A tyrosine sits in a loop of archease from a Deltaproteobacteria bacterium, on a surface it shares with an exposed valine and several acidic side chains. That surface is the target for a 64-residue minibinder.

Target sequence: MDRVHGGVGFEMVEHTGDLAARLRAPDLAGLIEVGIQALRALLFEGTPPPGARAGRGKAHVNAVDREDLLVQSLAEALHLMQEQALFPCEIRVALTGEREAQLTLTGVRADGHELRQVEEIKAVTYHAVEIQEHDGELETLIVFDV

Starting binder: MIIIDYDGLEIFYNRRQPYIPVRRGEFRMYYNPKKKEARIKNAKEITPEEIERIIELLEELARQ

Every structure here is predicted, and every verdict on binding is computed from those models rather than measured. Each round makes substitutions in the running best, beginning with the starting binder.

Q: The binder's first residue rests against target N62. Does M1Q improve predicted binding, or is it a liability?

A: It improves predicted binding, and is carried forward. Glutamine keeps the packing and hydrogen-bonds to target Q72 and to both the backbone and side chain of N62. Its amide probably suits these polar partners better than methionine does.

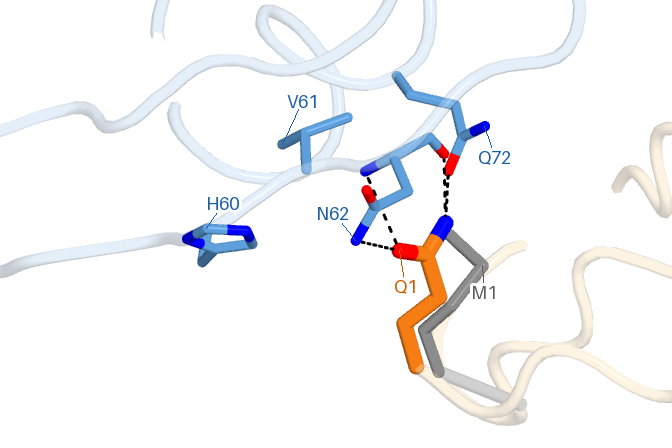
M1Q, with the old side chain in gray, the new one in orange, and target H60, V61, N62 and Q72 in blue. Only one of the repeated predictions is pictured each time, with dashes for its possible hydrogen bonds; only those that persist from model to model count as bonds in the text.

Q: Binder Y30 lies against target V64, D68 and Y126 and hydrogen-bonds to D65, while binder K35 forms a salt bridge with target D145. Is the Y30N and K35F variant a stronger or weaker predicted binder than the running best?

A: Far weaker, and the model cannot place it reliably. Losing the ring, the charge or both may be responsible.

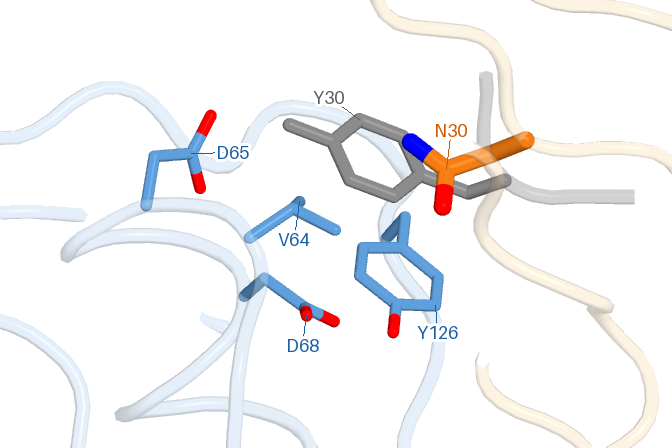
Y30N beside target V64, D65, D68 and Y126.

Q: Binder F12 covers target N62, A63 and V64. Binder R39 touches target Y126, hydrogen-bonds to the backbone of Y126 and V129, and pairs with E130. Do F12I and R39K loosen the modelled hold?

A: No, it becomes firmer, and both stay. Isoleucine covers the same residues, and lysine keeps the backbone bonds without the E130 bridge. Binder E10 also gains a salt bridge to target R99. Neither substitution can be credited alone.

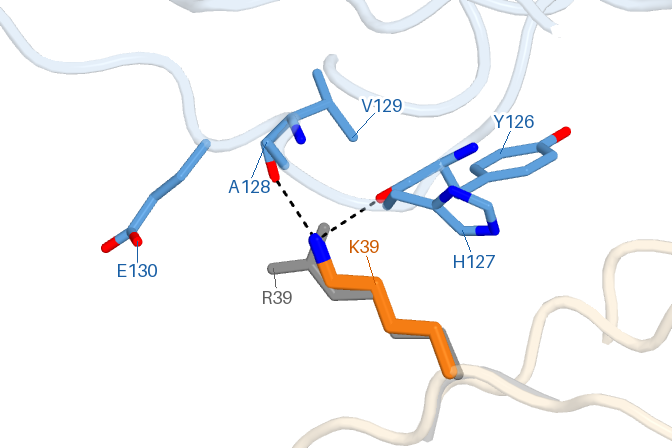
R39K along the target stretch from Y126 to E130.

Q: In a binder loop, R16 pairs with target E76 and leans on H79. Quick check on R16Y: gain, loss or wash?

A: A predicted wash, so it is not kept. Tyrosine retains the H79 contact but gives up the salt bridge. A new hydrogen bond from binder Q17 to the backbone of target V124 may compensate.

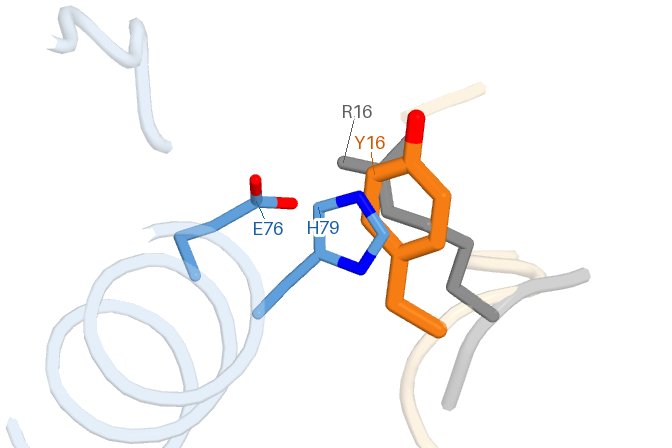
R16Y near target E76 and H79.

Q: Binder P21 sits against target V64 and D68, and on the next strand binder R28 forms a salt bridge with target D65. Do P21L and R28Y improve binding, or are they a liability?

A: They are a large predicted liability, leaving no trustworthy bound arrangement. Leucine may crowd the site, and tyrosine cannot replace the charge, but the two effects cannot be separated here.

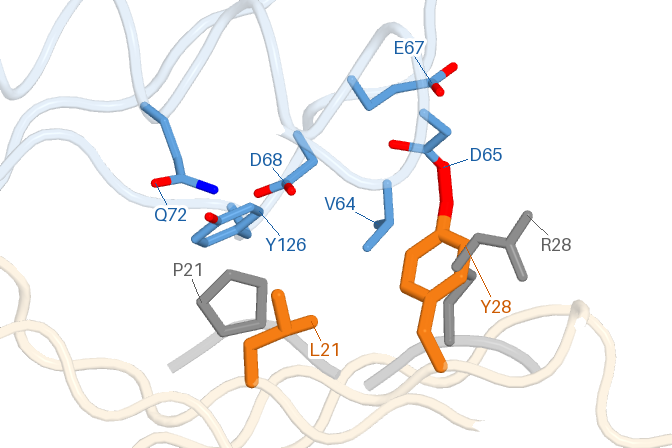
P21L and R28Y with target V64, D65, D68 and their neighbors.

Q: Binder K39 hydrogen-bonds to the backbone of target Y126 and V129, while K41 on the same strand pairs with target D65 and E67. Is the K39Q and K41R variant stronger or weaker than the running best?

A: Weaker, by prediction. Glutamine only rests on Y126, and arginine trades both salt bridges for a bond to the V129 backbone. The lysines seem to put positive charge where the target's oxygens can use it.

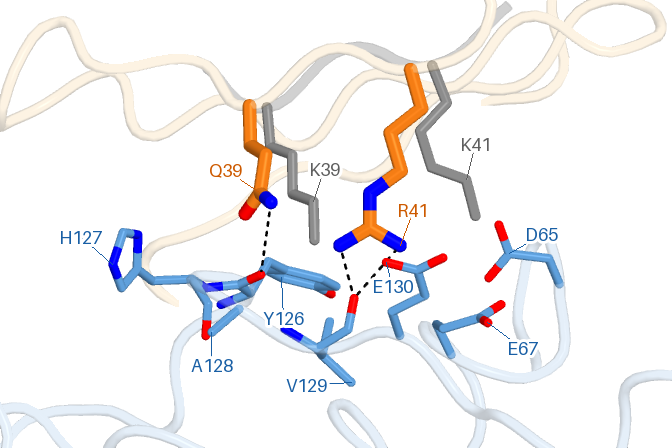
K39Q and K41R amid target D65, E67, Y126 and V129.

Q: Binder V22, in the third strand, only grazes target V64. Does V22K reduce the binder's hold?

A: Yes, the predicted hold drops sharply, and the binder's placement becomes uncertain. So faint a contact does not explain this. Valine favors strands, so it may be supporting the binder's own fold.

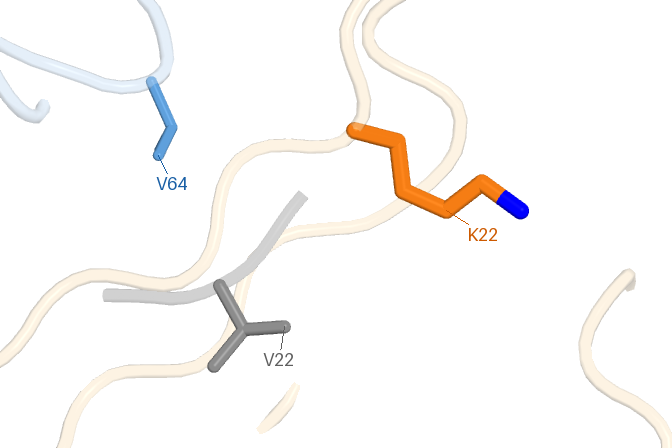
V22K next to target V64.

Q: Binder R28 both packs against target D65 and pairs with its charge. Is R28W a gain, a loss or a wash?

A: A large predicted loss. Tryptophan hardly reaches D65, and binder R23 loses its packing against target R99. This lone substitution suggests that aromatic bulk is a poor replacement for the salt bridge.

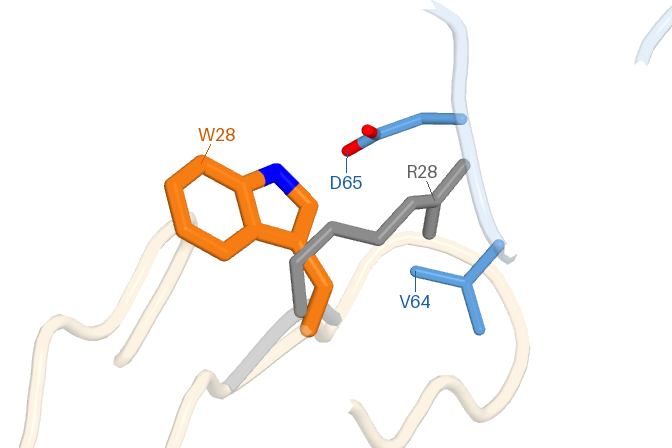
R28W beside target V64 and D65.

Q: Binder E10 and R28 form salt bridges with target R99 and D65, respectively. Do E10S and R28K help binding or hurt it?

A: They hurt predicted binding. Serine merely brushes target V64, and lysine touches D65 without bridging to it. Both ion pairs are gone, so either could matter, and a positive charge alone apparently does not reproduce arginine's geometry.

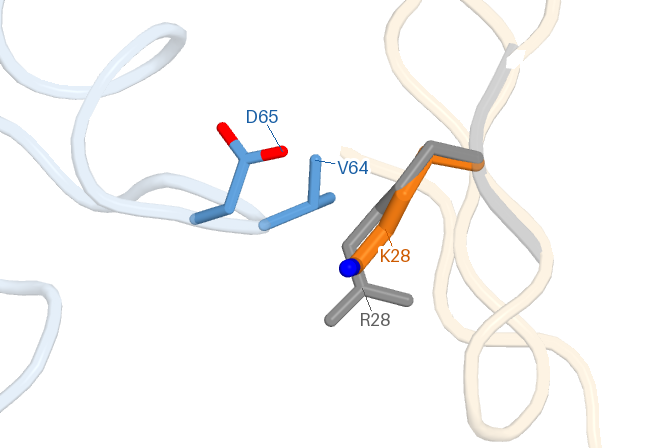
R28K with target V64 and D65.

Q: Binder R23 touches target V64 and hydrogen-bonds to its backbone, but also lies against the like-charged target R99. Does R23V make a stronger or weaker binder?

A: A much weaker one in the model. Valine keeps only the V64 packing, and binder R28 stops packing against target D65. Arginine's reach and hydrogen bonding seem to outweigh any repulsion.

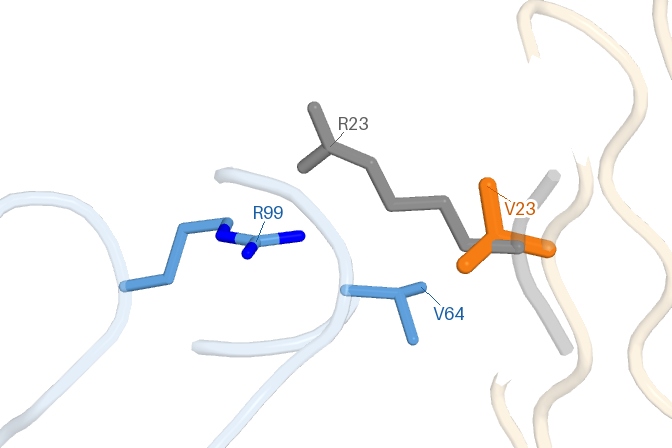
R23V near target V64 and R99.

Q: Binder D5 has no lasting contact with the target, while binder P21 meets target V64 and D68. Do D5H and P21S weaken the hold?

A: No, the predicted hold is firmer, and both join the running best. Serine stays against V64 and adds hydrogen bonds to target D68, Q72 and Y126, while histidine finds no steady partner. A small hydroxyl in this polar spot is the likelier explanation, though it is not tested alone.

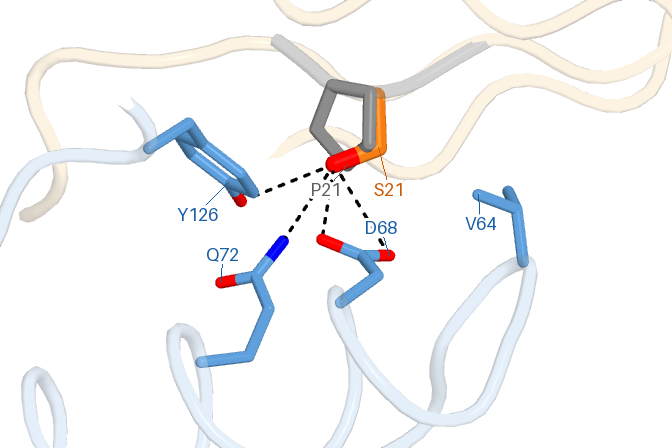
P21S among target V64, D68, Q72 and Y126.

Q: Binder R23 still bonds to the backbone of target V64, and binder R28 still pairs with target D65. R23F with R28Y: gain, loss or wash?

A: A heavy predicted loss. Phenylalanine lies against target V64 and R99, and tyrosine against V64 and D65, but the backbone bond and R28's salt bridge vanish. Packing alone appears insufficient here.

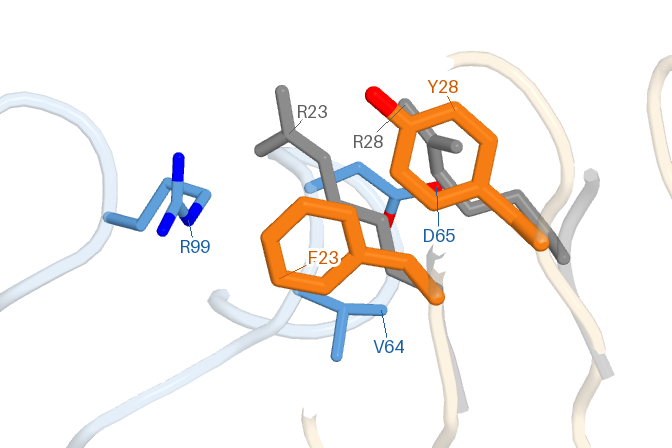
R23F and R28Y with target V64, D65 and R99.

Q: Binder E10 pairs with target R99, and binder E37 skims target H127. Are E10K and E37I an improvement or a liability?

A: Neither, as predicted binding is about the same, and they are not kept. Lysine exchanges the salt bridge for a hydrogen bond to the backbone of target A63, perhaps an even trade. Isoleucine makes no steady contact.

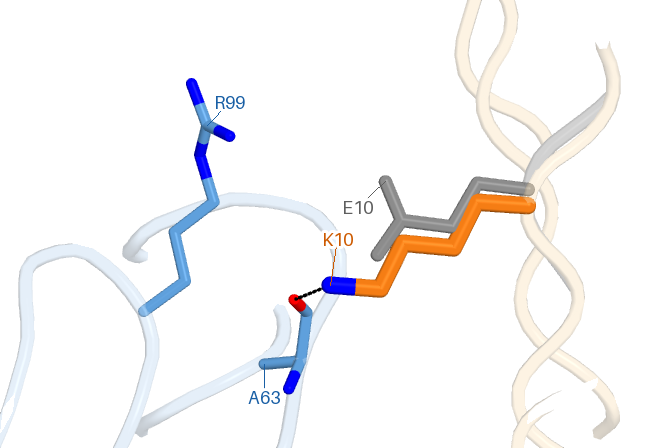
E10K beside target A63 and R99.

Q: Binder I2 has no consistent target partner, and binder R16 meets target E76 and H79. Is the I2R and R16Y variant stronger or weaker than the running best?

A: Stronger in the prediction, and both are kept. Tyrosine now lies against E76 as well as H79, while R2 makes no lasting contact. Nearby hydrogen bonds rearrange, with binder Q1 gaining one to target Q72 and binder N14 switching from target E76 to Y126. R16Y alone is neutral in the earlier design, so the gain may depend on I2R or the changed surroundings.

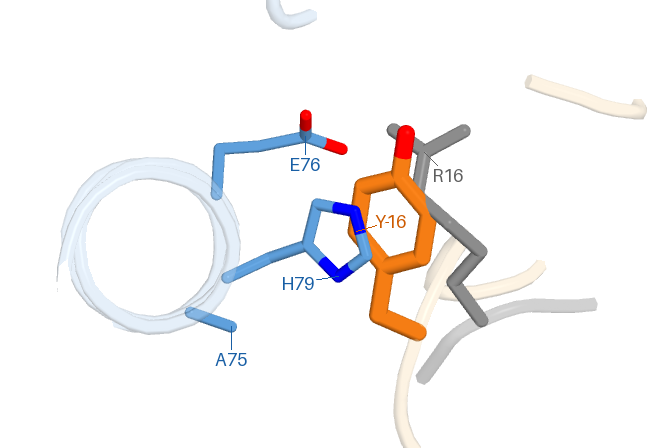
R16Y with target A75, E76 and H79.

Q: Binder Y13, in the second strand, scarcely meets target Q72. Does Y13R reduce the hold?

A: No, the modelled hold is essentially unaffected, and the running best stands. Arginine has equally little contact with Q72, suggesting that this position is peripheral.

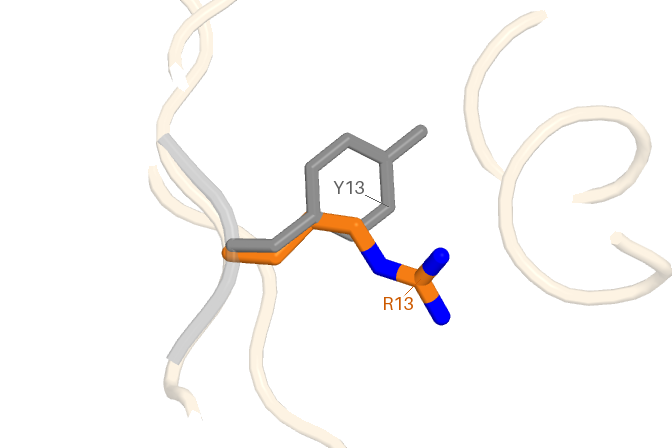
Y13R on the binder.

Q: Binder N14 touches target Q72 and hydrogen-bonds to Y126, while binder Y19 rests on target T125 and Y126. Are N14R and Y19F a gain, a loss or a wash?

A: A predicted loss. Phenylalanine keeps the ring contacts, and arginine even gains a salt bridge to target D68 and a bond to the N62 backbone. However, binder Q1 loses its bond to target Q72, and binder R15 its bridge to target E76. The longer side chain may disrupt more than it adds, although the missing tyrosine hydroxyl could also contribute.

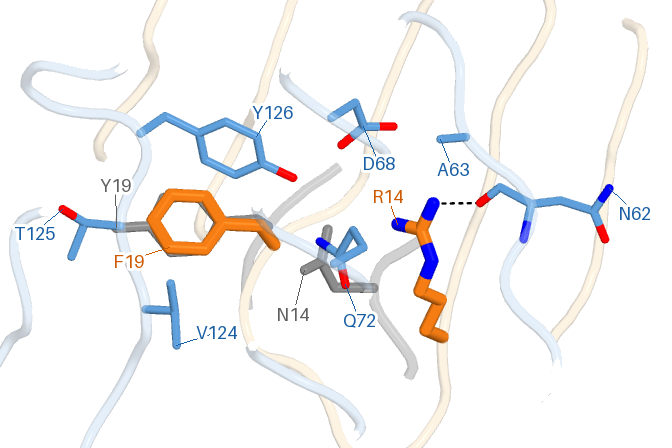
N14R and Y19F around target N62, D68, Q72, T125 and Y126.

The overall best carries M1Q, I2R, D5H, F12I, R16Y, P21S and R39K. Its interface is confidently modelled, and it is predicted to bind far better than the start.

Final binder: QRIIHYDGLEIIYNRYQPYISVRRGEFRMYYNPKKKEAKIKNAKEITPEEIERIIELLEELARQ

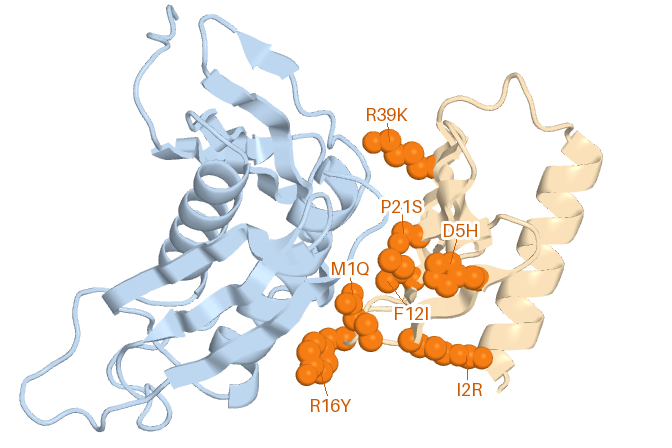
The final complex, with the target in pale blue, the binder in pale orange and substituted side chains as orange spheres.

The predictions favor modest hydrophobic packing surrounded by well-placed polar groups. Binder I12 covers the target from N62 to V64, and the rings of binder Y19 and Y30 lie against target Y126. The target's N62, D68 and Q72 suit a glutamine at binder position 1 and compact hydrogen-bonding residues at 14 and 21. Tyrosine at 16 fits against target E76 and H79, though its value appears to depend on context.

They also favor specific positive side chains: arginine at binder positions 23 and 28, facing target V64 and D65, and lysine at 35, 39 and 41, facing target D145, the Y126 and V129 backbone, and E67. They argue against aromatics at 28, valine at 23 and lysine at 22. Paired substitutions add more tentative warnings against bulk at 14 or 21 and against removing the ring at 30.